Designing a minibinder against a FeoA-like domain

A cysteine sits on an exposed strand of this target, a FeoA-like domain-containing ferrous iron transporter protein from Propionibacteriaceae, with a short helix lying alongside. A 90-residue minibinder is modelled against that surface. All structures and binding effects described here are calculated, and none has been measured.

Target sequence: MDTPAQPTKVVPLSSLRPGEHGTICAMDGSCDPAICHRLQLLGFGTGRTISKTRQAPMGGPMVFQVCHVNMCLRRAQADMIMVEVDSDQTCDLT

Starting binder sequence: SPKYYRYRADIALDENGKQELDTVEFVAPADLKSPVSVDVTFSNGKTYRFTISDILLEDGKPSLIEGTLVKDGKEVTPTIAAVDGVELVN

Here is the predicted structure of the unmutated complex.
Amino acid sequence: MDTPAQPTKVVPLSSLRPGEHGTICAMDGSCDPAICHRLQLLGFGTGRTISKTRQAPMGGPMVFQVCHVNMCLRRAQADMIMVEVDSDQTCDLT
Amino acid sequence: SPKYYRYRADIALDENGKQELDTVEFVAPADLKSPVSVDVTFSNGKTYRFTISDILLEDGKPSLIEGTLVKDGKEVTPTIAAVDGVELVN
Repeated sequence: MDTPAQPTKVVPLSSLRPGEHGTICAMDGSCDPAICHRLQLLGFGTGRTISKTRQAPMGGPMVFQVCHVNMCLRRAQADMIMVEVDSDQTCDLT
Repeated sequence: SPKYYRYRADIALDENGKQELDTVEFVAPADLKSPVSVDVTFSNGKTYRFTISDILLEDGKPSLIEGTLVKDGKEVTPTIAAVDGVELVN
């Protein structure tokens, strides 16, 4: 549920930079059902906080963390996961 | 007789708060009936036991590998590795 409020926006998980985080809010309907189902069972479902910890160069794999699980994803897979982020991650009031 | 793949996968290790991302290779069944353990060696020279619980397919091809990196009998990092390539072994 997105409001027109300025402090949050919804972006693909692939767009995060290392050190950024967001709340998983949707998985794209084109996501492979087996992948999406398994990730939800592992706790990567709607409402979970997910952080990006690393981006390999030249479009290489991305590393994310949820509840101490480290997950390597390819860009295409991360593109299918939508996260809600603060539009200003440097804001101390959040 | 079951098929085996040589997997190439990118995997993250988080040991004592220090994360390493590396590409590893190992041989494991193409169709995982039960968890298997293989040794993987990171570029830092250290070897970990990778206990694989599931290999997830995307469009019929291995895509993600769910498992845990283990050292000295202790779980170090629950991790999901990203498959970069496979080669049929048998």

The cysteine is the target's Cys72. It shares its strand with Val69, Asn70, Met71 and Leu73, and Arg74 and Gln77 follow. The target's helix presents Ile35, Arg38 and Leu42, with Asp32 just before it, while its other strands offer Thr53, Arg54, Pro61 and Val63.

The binder's sixth strand pairs with the Cys72 strand through the backbones of Pro78 and Ile80. Its fourth and fifth strands face the helix, and its first two cover the Val63 patch. Every swap is in the binder, and each variant is built on and compared with the best design so far.

L56F+P78D leaves predicted affinity about the same. The binder's Phe56 still meets the target's Arg38 but trades Ile35 for Leu42. Asp78 keeps the backbone bond to Asn70 and exchanges contact with Val69 for a hydrogen bond to the target's His68. The binder's Glu66 loses its salt bridge to Arg38, so gains and losses may cancel.

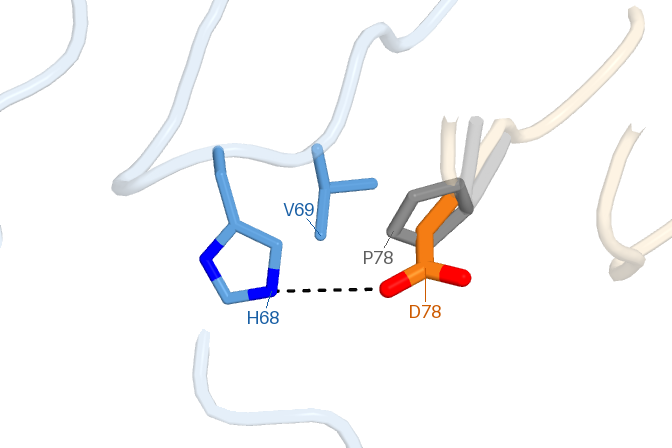
P78D beside the target's His68 and Val69, with the old side chain gray, the new one orange and target residues blue. Each close-up shows one of several predicted models, with close polar atoms joined by dashes; the discussion ignores those that don't recur across predictions.

With L21F+L56F+L64F, predicted affinity is much lower, and the model cannot place the binder reliably. The leucines had covered the target's Arg54 and Val63, its helix, and Leu73. Three rings together may be too bulky, though none can be blamed individually.

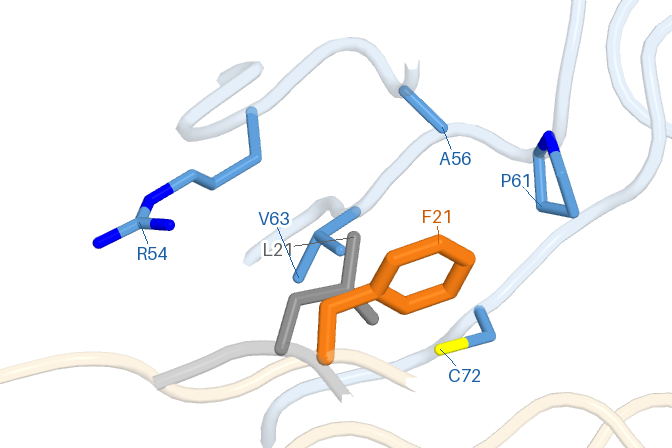
L21F with the target's Arg54, Pro61, Val63 and Cys72.

P78K+I80Q+A82F also gives much lower predicted affinity. The backbone pairing survives, but the binder's Lys78 leaves Val69, and Gln80 retains only Met71 of the greasy patch that isoleucine shared with the target's Leu42 and Phe44. Phe82 moves from Cys72 to Leu73 and Gln77, and the binder's hydrogen bonds to Gln77 disappear. A polar group in that patch and crowding near Gln77 are both plausible costs.

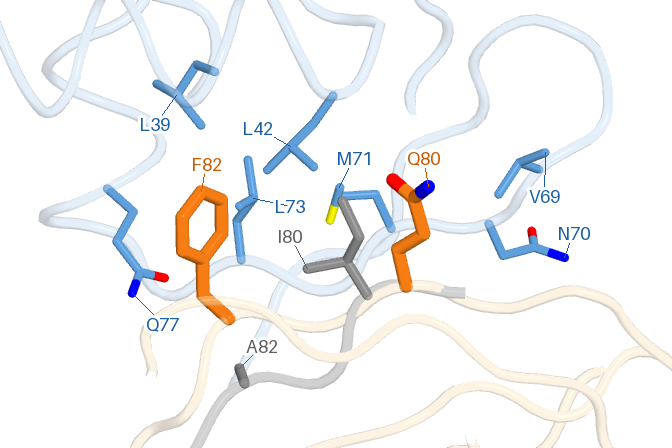
I80Q+A82F among the target's Leu42, Met71, Leu73 and Gln77.

Predicted affinity is far lower for A12N+D59K, which yields no trustworthy complex. The binder's Ala12 had rested against Val63 and Asn70, where asparagine may not fit. Lys59 should remove a repulsion with the target's Asp32, but any such benefit goes unseen.

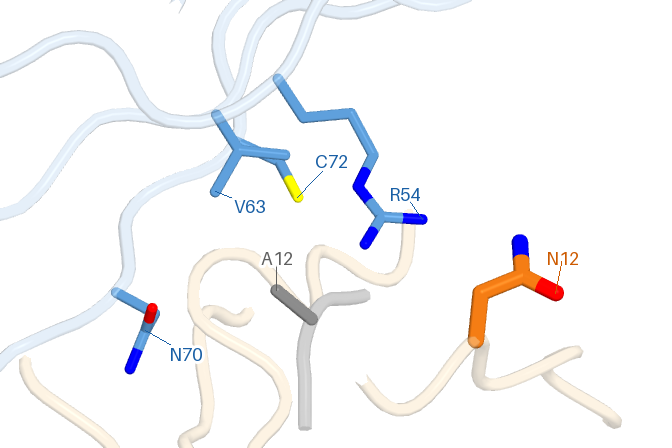
A12N, laid onto the earlier design's pose, near the target's Val63 and Asn70.

E58N+P78R+T79V has higher predicted affinity and becomes the best design so far. The binder's Asn58 stays against the target's Asp32 without glutamate's negative charge, and hydrogen bonds to the Cys31 backbone instead of Gln77. Ser63 of the binder now bonds to Asp32 as well. Arg78 and Val79 lose the bonds their predecessors made to Asn70, so charge relief is an attractive explanation, although the swaps are not separated.

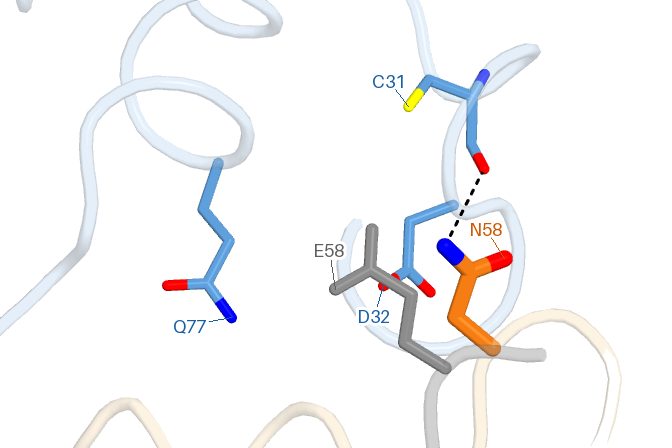
E58N with the target's Cys31, Asp32 and Gln77.

L56I+A82N brings lower predicted affinity. The binder's Ile56 keeps Arg38 but no longer reaches Ala34. Asn82 adds contact with Gln77 and a hydrogen bond to the Arg74 backbone, while the binder's Arg8 loses its own backbone bond to Arg74. Weaker coverage of the helix may outweigh the additions.

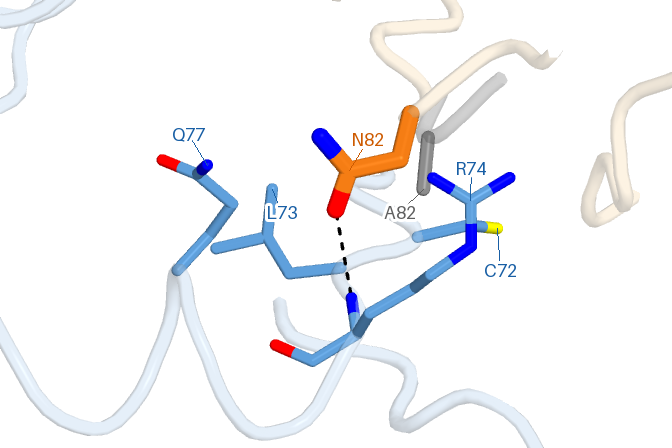
A82N near the target's Cys72, Leu73, Arg74 and Gln77.

For R8D+N58Y+A82Y, predicted affinity is much lower. The binder's Asp8 hardly reaches the target's Arg74 despite their opposite charges, and Tyr58 gives up the Cys31 bond while spreading onto Ile35. Tyr82 loses the backbone pairing with Cys72, and the binder's Ser63 lets go of Asp32 and Gln77. As with Phe82, a ring here coincides with lost bonds to Gln77, which suggests crowding.

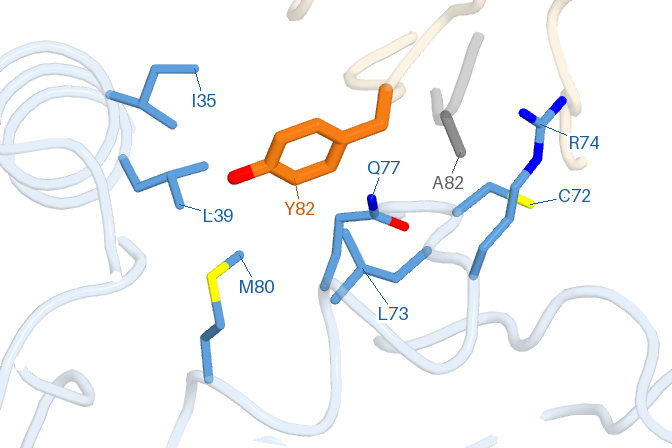
A82Y with the target's Ile35, Cys72, Leu73, Arg74 and Gln77.

Q19F+L57F+E66D lowers predicted affinity. The binder's Phe19 settles against Arg54 and Val63, but its Leu21 loses Val63, and Phe57 only grazes the target. The shorter Asp66 cannot keep glutamate's salt bridge to Arg38. Which change matters most is unclear.

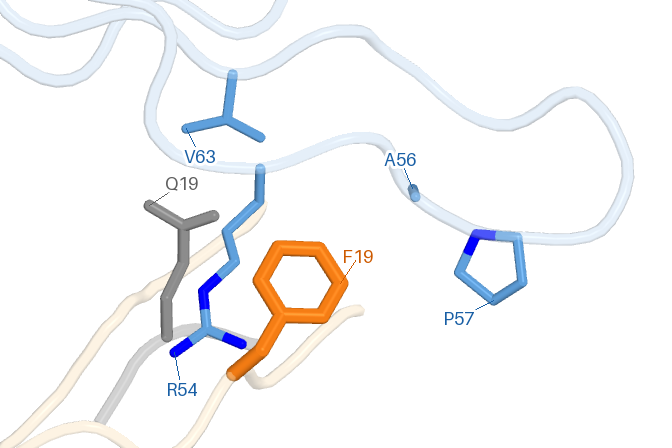
Q19F near the target's Arg54 and Val63, with the old binder laid onto the new pose.

Predicted affinity is higher with E20I+E66L, and both swaps are carried forward. The binder's Ile20 makes no lasting contact. Leu66 abandons the Arg38 salt bridge and lies against the target's Leu42, a natural partner for a nonpolar side chain. The binder's Leu64 also gains Leu73 and Gln77, and its Arg78 pairs with the Asn70 backbone. Better seating may be the reason, though removing two negative charges could contribute.

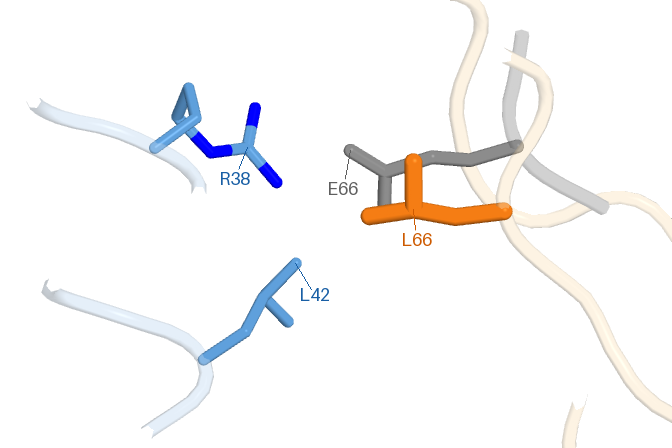
E66L beside the target's Arg38 and Leu42.

V83T alone gives lower predicted affinity. The binder's Val83 made a backbone hydrogen bond to Arg74, which Thr83 only brushes, and contacts with the target's Thr53, Arg54 and Leu73 go too. The side chains are nearly the same shape, so valine's nonpolar character may help position this strand.

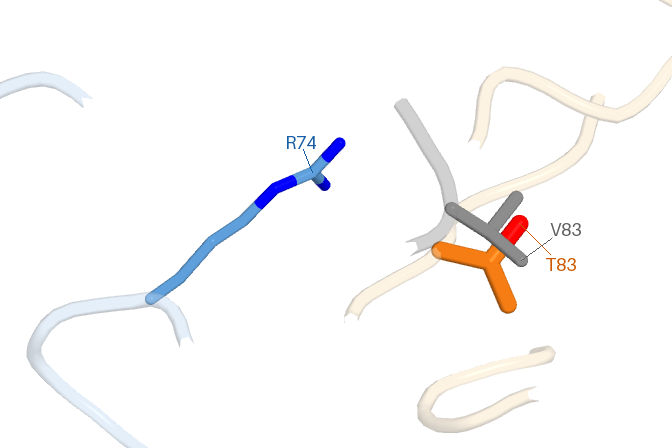
V83T next to the target's Arg74.

L13R+L56Y makes predicted affinity much lower. The binder's residue 13 stays on the fringe of Asn70, and Tyr56 touches Ile35 and Arg38 just as leucine did. The binder's Ile80 loses Val69, but the contacts do not explain so large a drop.

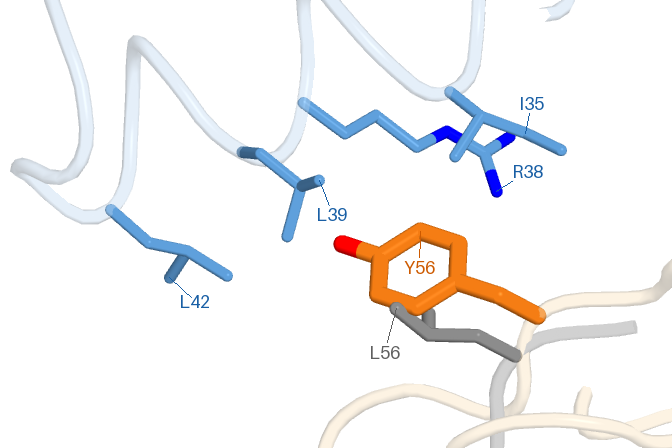
L56Y against the target's Ile35, Arg38 and Leu42.

With D54W, predicted affinity is again much lower. The binder's Asp54 formed a salt bridge with the target's Arg38, whereas tryptophan merely leans on it. The binder's Leu64 also loses Leu73 and Gln77. This single swap suggests that a small acid suits the spot, whether through charge, size or both.

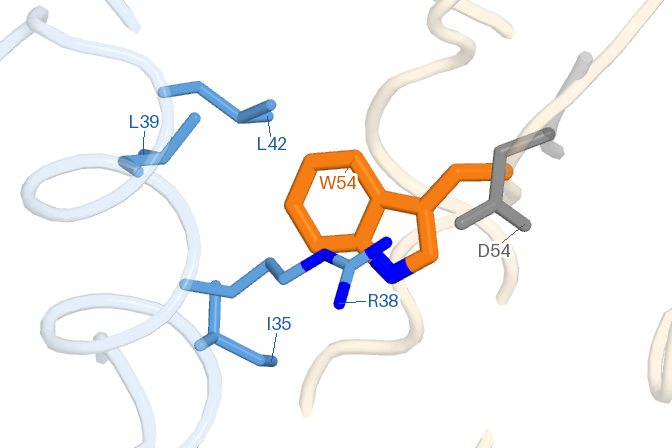
D54W with the target's Ile35, Arg38 and Leu42.

D10E leaves predicted affinity essentially unchanged and is not kept. The binder's Glu10 still contacts Pro61 but loses the salt bridge to the target's Arg74, so that bridge appears dispensable.

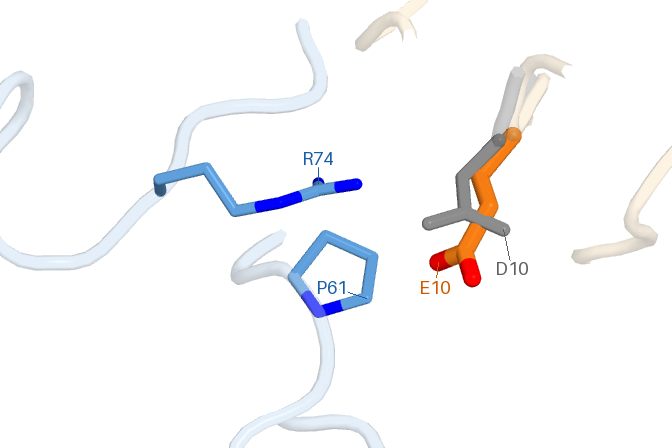
D10E with the target's Pro61 and Arg74.

Predicted affinity is lower for D14N+L64M+V83L. The binder's Asn14 hydrogen bonds to Asn70 where aspartate bonded to Gln65. Met64 loses leucine's hold on Leu73 and Gln77, and Leu83 loses the backbone bond to Arg74, much as threonine did. This end of the interface seems to loosen.

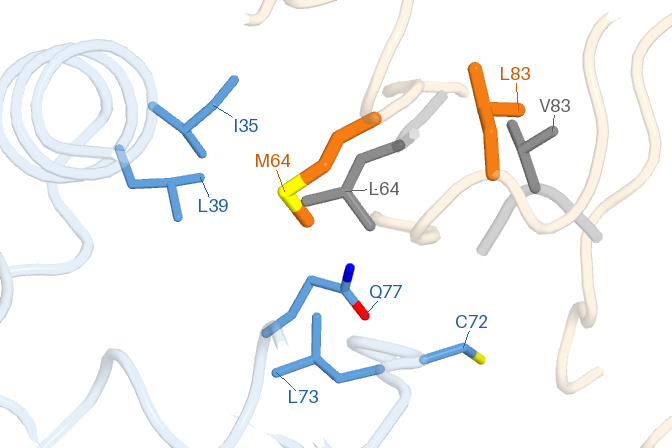
L64M+V83L near the target's Ile35, Leu73 and Gln77.

R78Y by itself gives much lower predicted affinity. The binder's Tyr78 still touches the target's Val69 but no longer pairs with the Asn70 backbone. The ring may disturb the strand edge, though the missing bond is an incomplete explanation, since Arg78 also lacked it when first introduced.

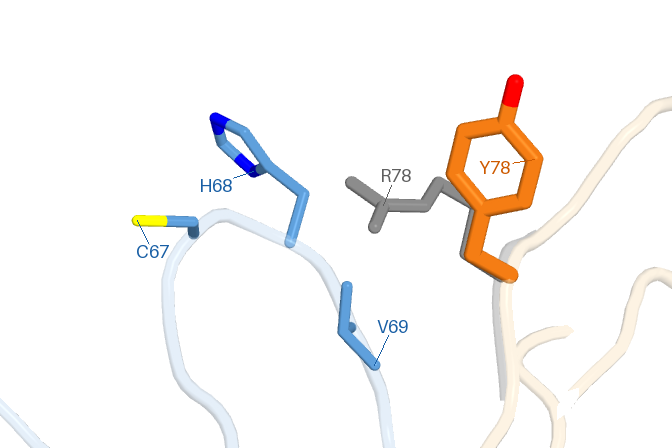
R78Y beside the target's Cys67, His68 and Val69.

A12Q+L21F+L56H has far lower predicted affinity. The binder's Gln12 adds a hydrogen bond to the target's Arg54, and Phe21 extends to Cys72. Meanwhile His56 loses Arg38, the binder's Gln19 loses Thr53, and its Ile80 loses Phe44. The added contacts may come at the price of a poorer overall fit.

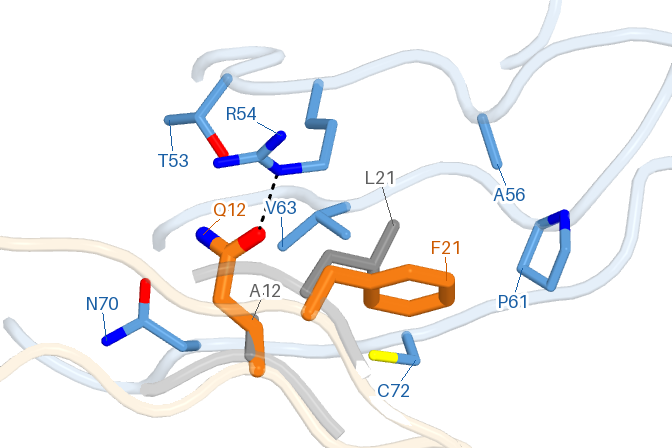
L21F+A12Q among the target's Arg54, Pro61, Val63 and Cys72.

L64N gives higher predicted affinity and is kept. Leucine lay against the target's Leu73 and Gln77. The binder's Asn64 touches Ile35 and hydrogen bonds to both Gln77 and the Cys72 backbone. A short amide can satisfy polar groups that leucine, methionine and phenylalanine cannot, which probably explains the gain. The binder's Leu66 also shifts from Leu42 to Arg38.

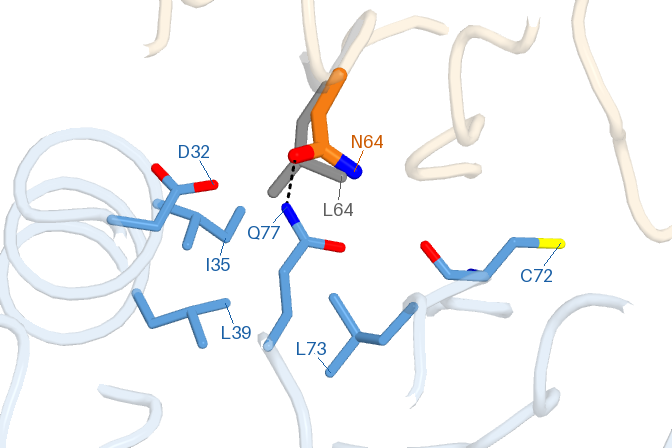
L64N with the target's Ile35, Cys72, Leu73 and Gln77.

Predicted affinity is much lower with D54E+L66S+R78Q. The binder's Glu54 preserves the Arg38 salt bridge, and Gln78 preserves the contacts with Val69 and Asn70. Ser66, however, loses touch with the target, and the binder's Leu56 comes off Ile35. Reduced cover over the helix is a likely cost, but no swap is isolated.

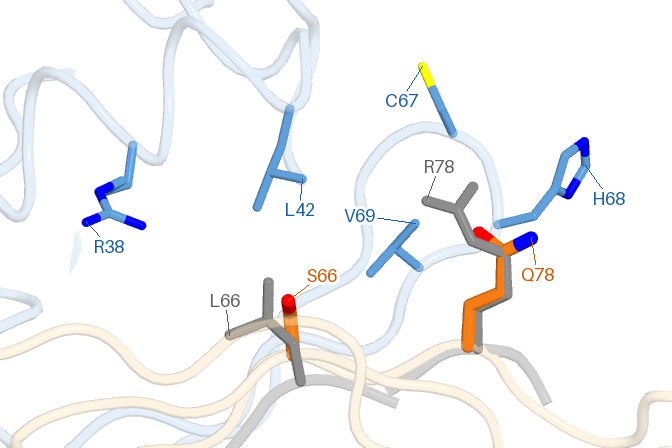
R78Q+L66S with the target's Arg38, Leu42, His68 and Val69.

The best design overall carries E20I+E58N+L64N+E66L+P78R+T79V. Its predicted affinity is much higher than that of the starting binder, and its interface is modelled with confidence.

Final binder sequence: SPKYYRYRADIALDENGKQILDTVEFVAPADLKSPVSVDVTFSNGKTYRFTISDILLNDGKPSNILGTLVKDGKEVTRVIAAVDGVELVN

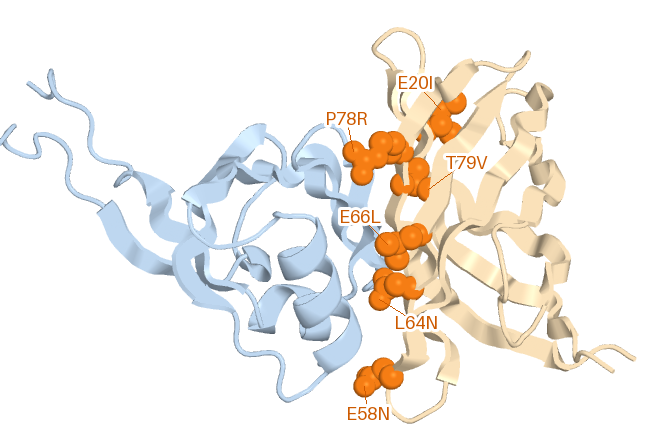
The final complex, with the target pale blue, the binder pale orange and the side chains that differ from the start as orange spheres.

The predictions favor a binder that pairs with the target's exposed strand, using the backbones of Arg78 and Ile80 against Asn70 and Cys72. Ile80 supplies a nonpolar side chain for Val69 and Met71, and Val83 bonds through its backbone to Arg74. Facing the helix, they favor a small acid at binder position 54 for Arg38, with leucines at 56 and 66. Near the target's Asp32 and Gln77, they favor neutral polar groups: Asn58, Ser63 and especially Asn64. The binder's Ala12 and Leu21 cover Val63, and its Gln19 bonds to Thr53 and Arg54.

The clearest things to avoid, each tested alone, are tryptophan at binder position 54, tyrosine at 78 and threonine at 83. Larger side chains at 12, 21 and 82, and a polar one at 80, appear only in variants with lower predicted affinity, but always alongside other swaps, so those warnings are less certain.